User: A lone tryptophan sits on a helix of this acyl carrier protein from Actinomycetes, amid the patch where a nanobody is modelled. How do the two meet?

Target: MNQTQQPSPSRTDGTDGPAGGHPAGGRPTAGAVTGWVLAFLAELLDVSPDEIDPATPLDELGVDSATVLVMCAGLAAEFGIPVRPRDVLDHFTADAVGEHLSAPLPAGV

Starting nanobody: QLQLVESGGGLVQAGGSMRLSCAASRNAPPSLVGWHRQAPGKQRELVAKILAGFTRYADSVKGRFTISRDNTKNTVYLQMNSLKVEDTAVYYCAAYTFAEERWYWGQGTQVTVSS

This is the structural model for those sequences.
Amino acid sequence: MNQTQQPSPSRTDGTDGPAGGHPAGGRPTAGAVTGWVLAFLAELLDVSPDEIDPATPLDELGVDSATVLVMCAGLAAEFGIPVRPRDVLDHFTADAVGEHLSAPLPAGV
Amino acid sequence: QLQLVESGGGLVQAGGSMRLSCAASRNAPPSLVGWHRQAPGKQRELVAKILAGFTRYADSVKGRFTISRDNTKNTVYLQMNSLKVEDTAVYYCAAYTFAEERWYWGQGTQVTVSS
């Protein structure tokens, strides 16, 4: 369908945005998700986010099952996406959670 | 665009209490919200912040100020008790949205503590 011409030449950077996105639009970037997780961990550990290696296993940083539930609620609220405990538990590090939640829905459930 | 609207400032006597409010324009509140203040001739400083239930306070206000959040009203509060003349400042609400990777600031509300 090509009836609605949208002038998007100067907006090729995709800033039309979070509200206007369709299928793949509106997904958070991996960096945004990792950044949120690092900020959360920094508060949990009372350190600067810069002090946390995003490749460190989350359980070594004190993330237990109750903490995972808080993380899931916070991520879902921030990014407007459903987040389940396994989305954190199965992905072990801030970087891996970032990669997972920024990706399209996994094939072959 | 996120908009932040502060309210609740004004004149209060030393030893008194006051509550500031920061209403956000979105359904979902930002995860990271903070109150900052700037006294005349001083640099702006963080007073309190909240992220996903974690709270932090500047040493100068710890035990007297409480930051809290009401998600049903999309509003963050700063309860200020045992106010001192030194707490006189313009108080600013600020929020960081991770999804947009940017800071948003309110216009500020004056708090004046008289002795």

Advisor: That tryptophan is target W36, part of a hydrophobic face with A39, F40, L44 and F79, bordered by acidic E43, D46 and E78. The binder meets it with S31 in CDR1, with K49, L51, A52, F54 and R56 in CDR2, and with F98 and A99 in CDR3. Numbering is sequential along each chain and follows no antibody scheme. All structures and scored effects here are computed predictions, unconfirmed by experiment.

User: Each trial is compared with the working design, the best so far. What does the binder swap P30->G do?

Advisor: P30->G is predicted to bind better and enters the working design. The CDR1 proline only grazes target E78, whereas glycine makes a backbone hydrogen bond to target W36. The pose shifts, bringing binder P29 against target A77 and binder E101 against target A32, though binder S31 loses hydrogen bonds to target W36 and E78. Glycine's flexibility may let the loop settle more favorably.

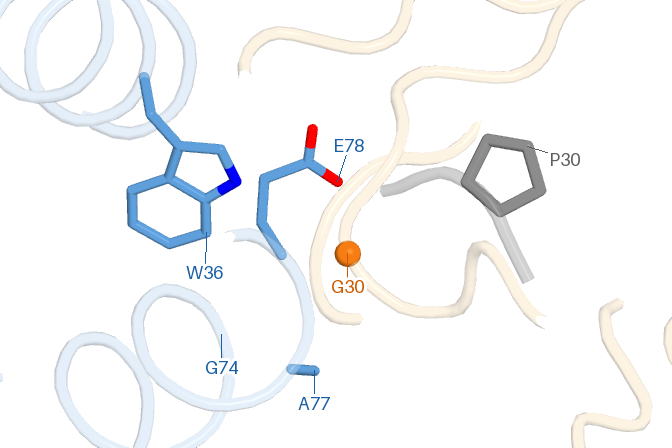
P30->G, with the old side chain gray, the new residue orange, and target W36, G74, A77 and E78 blue. Each close-up shows one of several predicted models, with close polar atoms joined by dashes; the text counts only contacts that most of the models share.

User: What about F98->I in CDR3?

Advisor: F98->I is far inferior by the score, so F98 stays. Its ring lies against target G35, W36, A39, E78 and F79, and it makes a backbone hydrogen bond to E78. The variant cannot be placed reliably. Isoleucine is also hydrophobic, so the ring's size and flat shape probably matter.

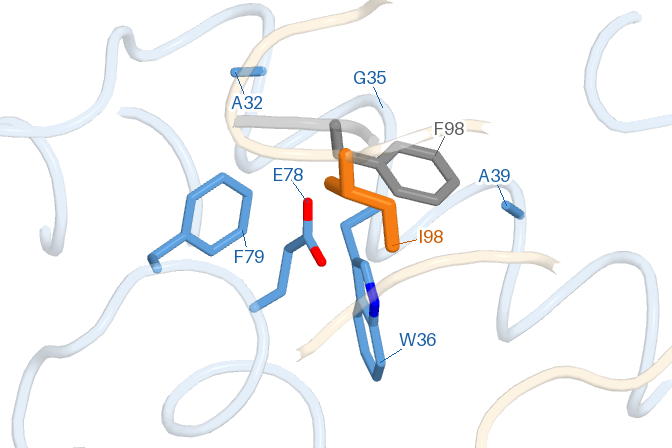
F98->I beside target G35, W36, A39, E78 and F79.

User: And R56->K together with E100->D?

Advisor: The pair is expected to reduce affinity and is dropped. Binder R56 forms salt bridges with target E43 and D46; lysine keeps the E43 contacts but loses D46. Binder position 100, in CDR3, has no steady contact either way. Losing arginine's broad charged tip is a plausible cause, but the swaps are not separated.

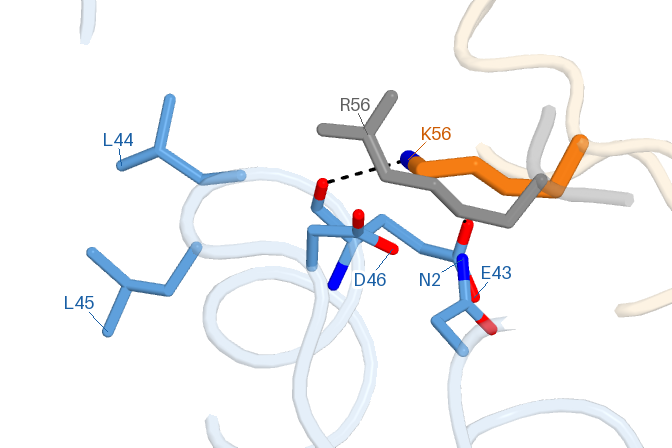
R56->K with target E43, L44 and D46.

User: How does R56->Y with A99->V fare?

Advisor: This combination is predicted to bind far worse, and neither swap is kept. Tyrosine gives up both salt bridges and the hydrogen bond to the target E43 backbone, resting on target N2 instead. Binder L51 also leaves target E43. Valine retains alanine's contacts and adds packing against target E78, so the lost charge seems the likelier culprit, though valine may contribute.

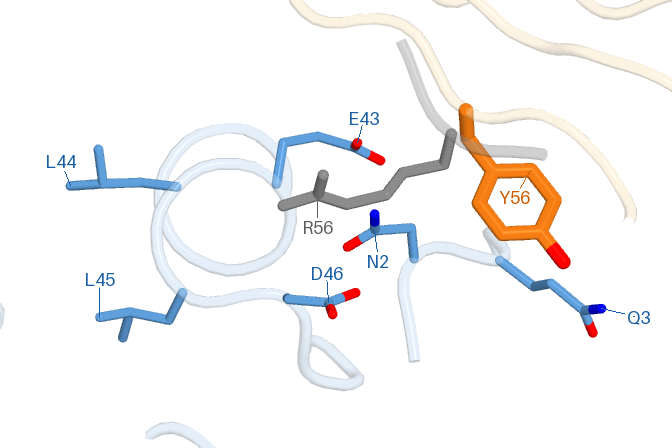
R56->Y with target N2, E43 and D46.

User: What happens with F54->I in CDR2?

Advisor: F54->I is superior by the score and is carried forward. Isoleucine touches the same target residues as the ring: F40, E43 and L44. In the adjusted pose, binder L51 gains target W36 and F40, while binder R56 gains a hydrogen bond to the target L44 backbone and loses its E43 salt bridge. The smaller hydrophobic side chain may let its neighbors fit more closely.

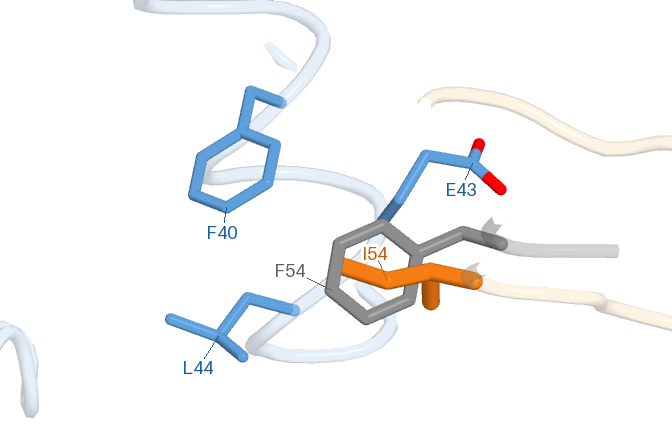
F54->I against target F40, E43 and L44.

User: And A99->L?

Advisor: A99->L leaves predicted affinity about the same, so alanine remains. Leucine preserves the backbone hydrogen bond to target E78 and the contact with F79, and also reaches target H22 and P28. Binder R102 meanwhile loses target T12. There appears to be room here, with no net reward for filling it.

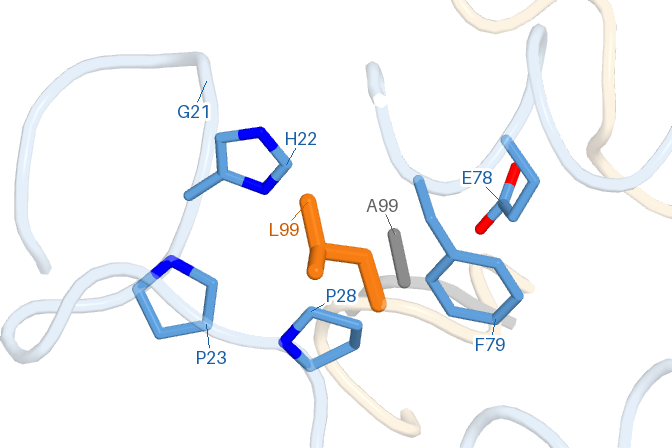
A99->L among target H22, P28, E78 and F79.

User: What do A52->D and I54->K do together?

Advisor: They are expected to reduce affinity sharply and are discarded. In the working design, binder A52 touches target W36 and F40, and binder I54 touches target F40, E43 and L44. The variant has no trustworthy pose. Burying charges against this largely oily surface is probably costly, but neither swap can be blamed alone.

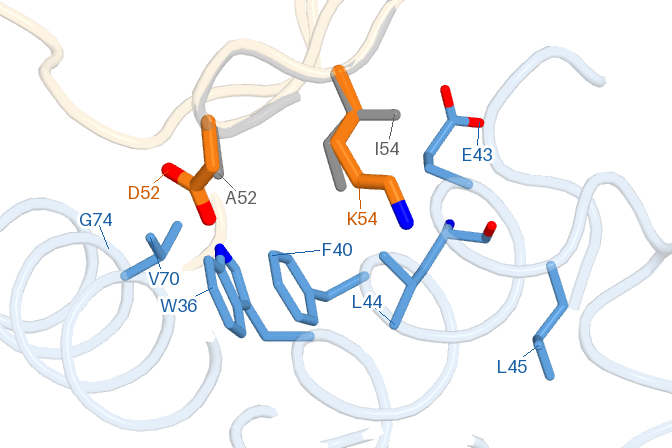
A52->D and I54->K near target W36, F40, E43 and L44.

User: How about K49->H in CDR2?

Advisor: By the score, K49->H is inferior, and lysine stays. Its salt bridge and packing with target E43 give way to a hydrogen bond from histidine, which is shorter and mostly neutral. Binder R56 also trades its hydrogen bonds to the backbone of target E43 and L44 for one to target V47.

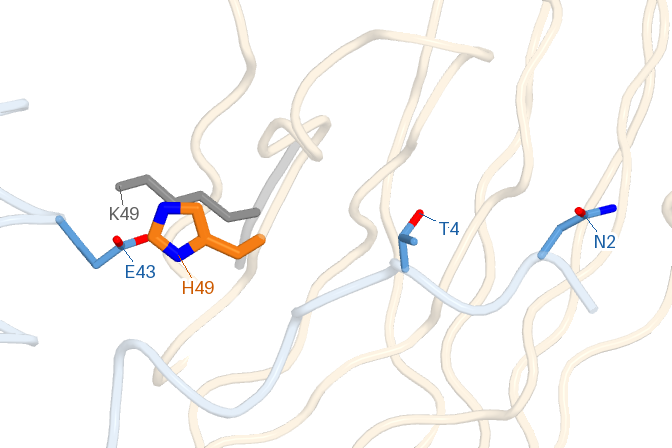
K49->H with target N2, T4 and E43.

User: And K49->V at the same position?

Advisor: K49->V is predicted to bind far worse and is set aside. Valine still touches target E43 but offers it no polar partner, and binder R56 again loses both hydrogen bonds to the target backbone. The series suggests that a salt bridge serves best here, a hydrogen bond less well, and packing alone least.

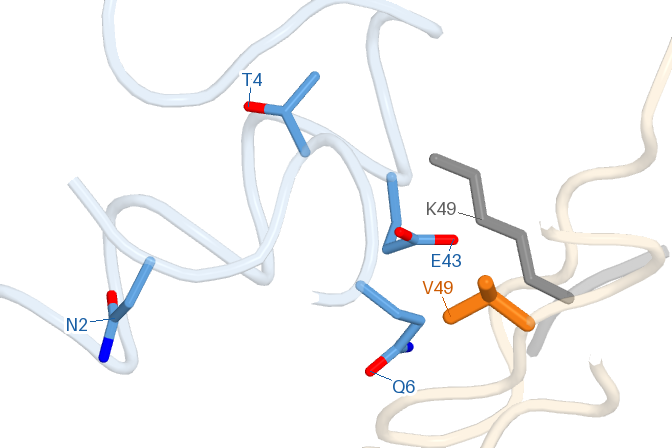
K49->V with target T4, Q6 and E43.

User: What does L51->F do?

Advisor: L51->F is expected to reduce affinity, so leucine is retained. Both side chains contact target W36, A39, F40 and E43, but the pose moves and binder R56 loses its hydrogen bond to the target L44 backbone. The bulkier ring may nudge CDR2 out of place.

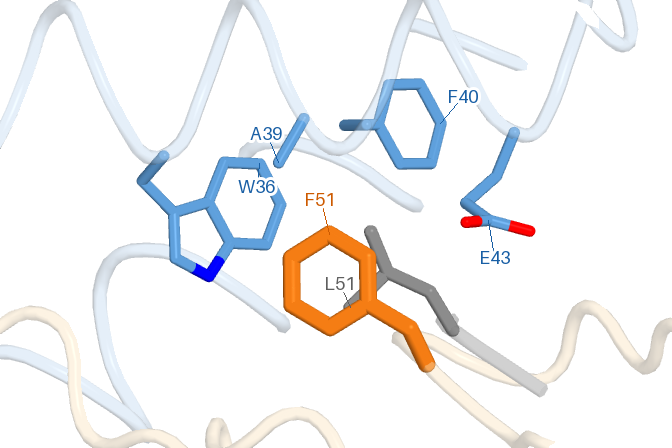
L51->F against target W36, A39, F40 and E43.

User: What about W103->S in CDR3?

Advisor: W103->S is about level by the score and is not adopted. The tryptophan rests on target Q3 and Q5 in the N-terminal tail, while serine only brushes target S8 and G14. That tail is probably flexible, which could make contact with it worth little.

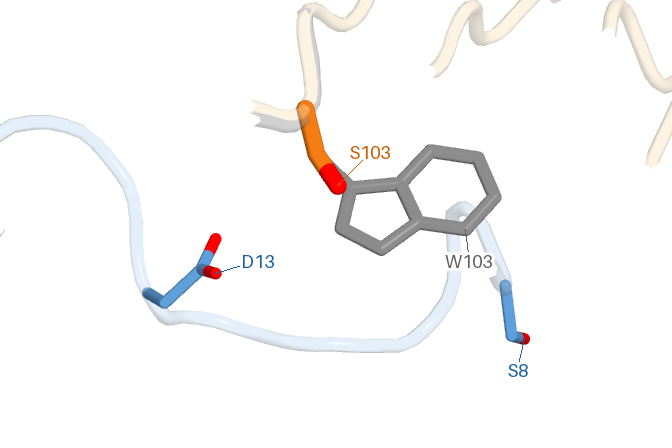
W103->S near target S8 and D13.

User: And G30->N with E101->I?

Advisor: That variant is far inferior by the score, leaving the working design unchanged. Asparagine loses glycine's backbone hydrogen bond to target W36. Isoleucine loses glutamate's hydrogen bond to target T29 and hardly reaches target A32. Binder L51 and A52 also come away from target W36. A looser fit around the tryptophan may explain the drop, and either swap could be responsible.

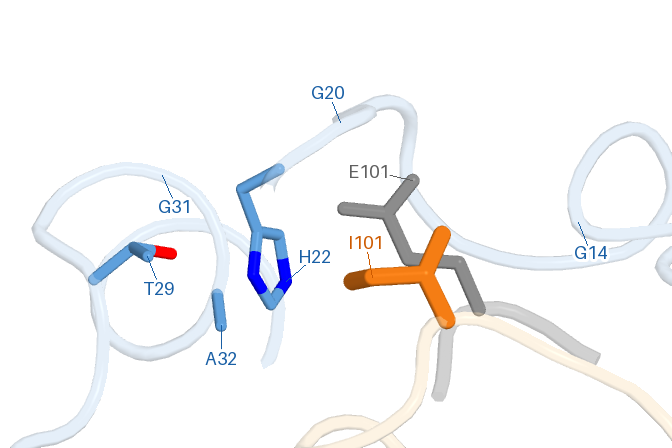
E101->I near target T29, G31 and A32.

User: What comes of P29->Y with G53->V?

Advisor: Together they are expected to enhance affinity, and both join the working design. In CDR1, proline touches only target A77, while tyrosine spreads along that helix over A73, G74 and A77. In CDR2, valine reaches target V70, where glycine has no steady contact. Binder S31 and A99 gain contacts with target E78, although binder A52 leaves target W36 and F40, and binder F98 leaves target F79. Wider coverage of the helix probably outweighs those losses, with the credit belonging to the pair.

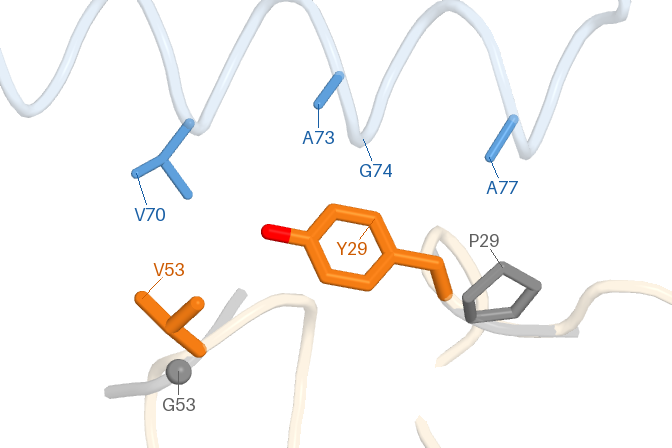
P29->Y and G53->V with target V70, A73, G74 and A77.

User: How do Y29->F and W103->D compare?

Advisor: Predicted binding is essentially unchanged, and neither is kept. Phenylalanine still covers target A73 and G74, though not A77, and aspartate loses only a glancing contact with target P7. Unless the effects cancel, the tyrosine hydroxyl seems dispensable.

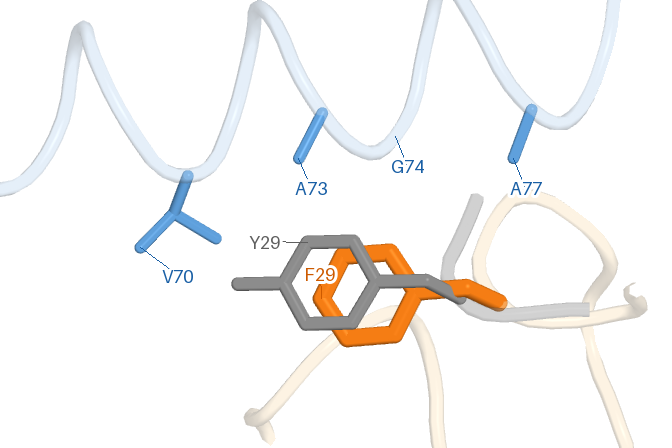
Y29->F beside target A73, G74 and A77.

User: And Y57->S?

Advisor: Y57->S scores about the same, so tyrosine stays. Neither residue at this CDR2 position touches the target steadily. Binder F98 regains target F79 as the pose shifts, without evident benefit.

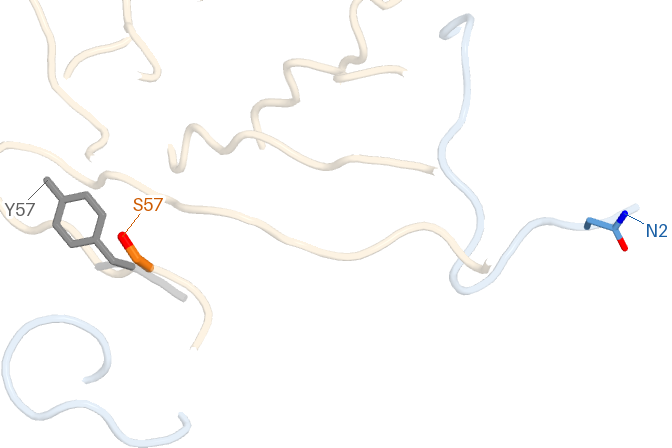
Y57->S with target N2.

User: What about E100->M with W103->L?

Advisor: These swaps make no clear difference to expected affinity and are not carried forward. Methionine skims target G17 and G20, where glutamate has no steady partner, and leucine settles on target P7, which tryptophan only grazes. Again, contacts with the tail seem to add little.

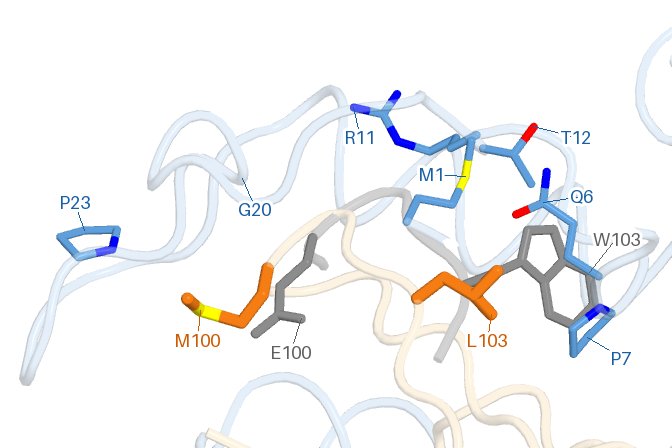
E100->M and W103->L near target Q6, P7, T12 and G20.

User: Which design is best overall?

Advisor: The one carrying P29->Y, P30->G, G53->V and F54->I. It is predicted to bind far better than the start, and its interface is modelled with confidence.

Final nanobody: QLQLVESGGGLVQAGGSMRLSCAASRNAYGSLVGWHRQAPGKQRELVAKILAVITRYADSVKGRFTISRDNTKNTVYLQMNSLKVEDTAVYYCAAYTFAEERWYWGQGTQVTVSS

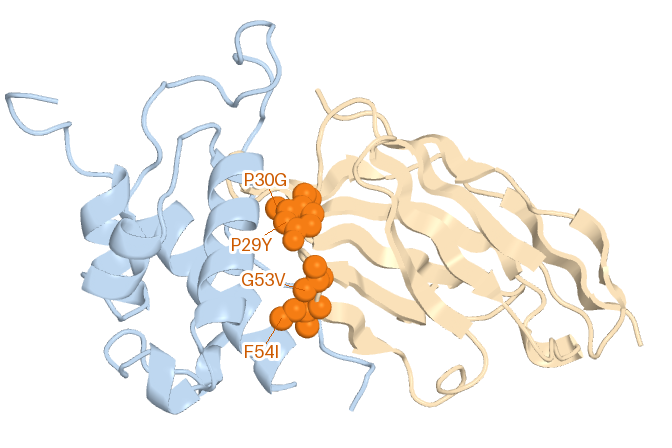
The final complex, with the target pale blue, the binder pale orange and the side chains that differ from the start as orange spheres.

User: So what does this target want from a binder?

Advisor: The predictions favor a closely fitted hydrophobic center. That means an aromatic ring at binder 98 against target W36, and aliphatic side chains at binder 51 and 54 around target F40, where leucine and isoleucine respectively outperform phenylalanine. They also favor glycine at binder 30 and, as a pair, an aromatic at 29 and valine at 53 along the target helix from V70 to A77.

At the acidic rim, they favor long positive side chains: binder K49 for target E43 and binder R56 for target D46. Binder S31, F98 and A99 hold target E78 through hydrogen bonds, while binder 57, 100 and 103 appear comparatively tolerant. The predictions argue against removing the ring at binder 98, giving up the positive charges at the rim, or placing charges at binder 52 and 54 together.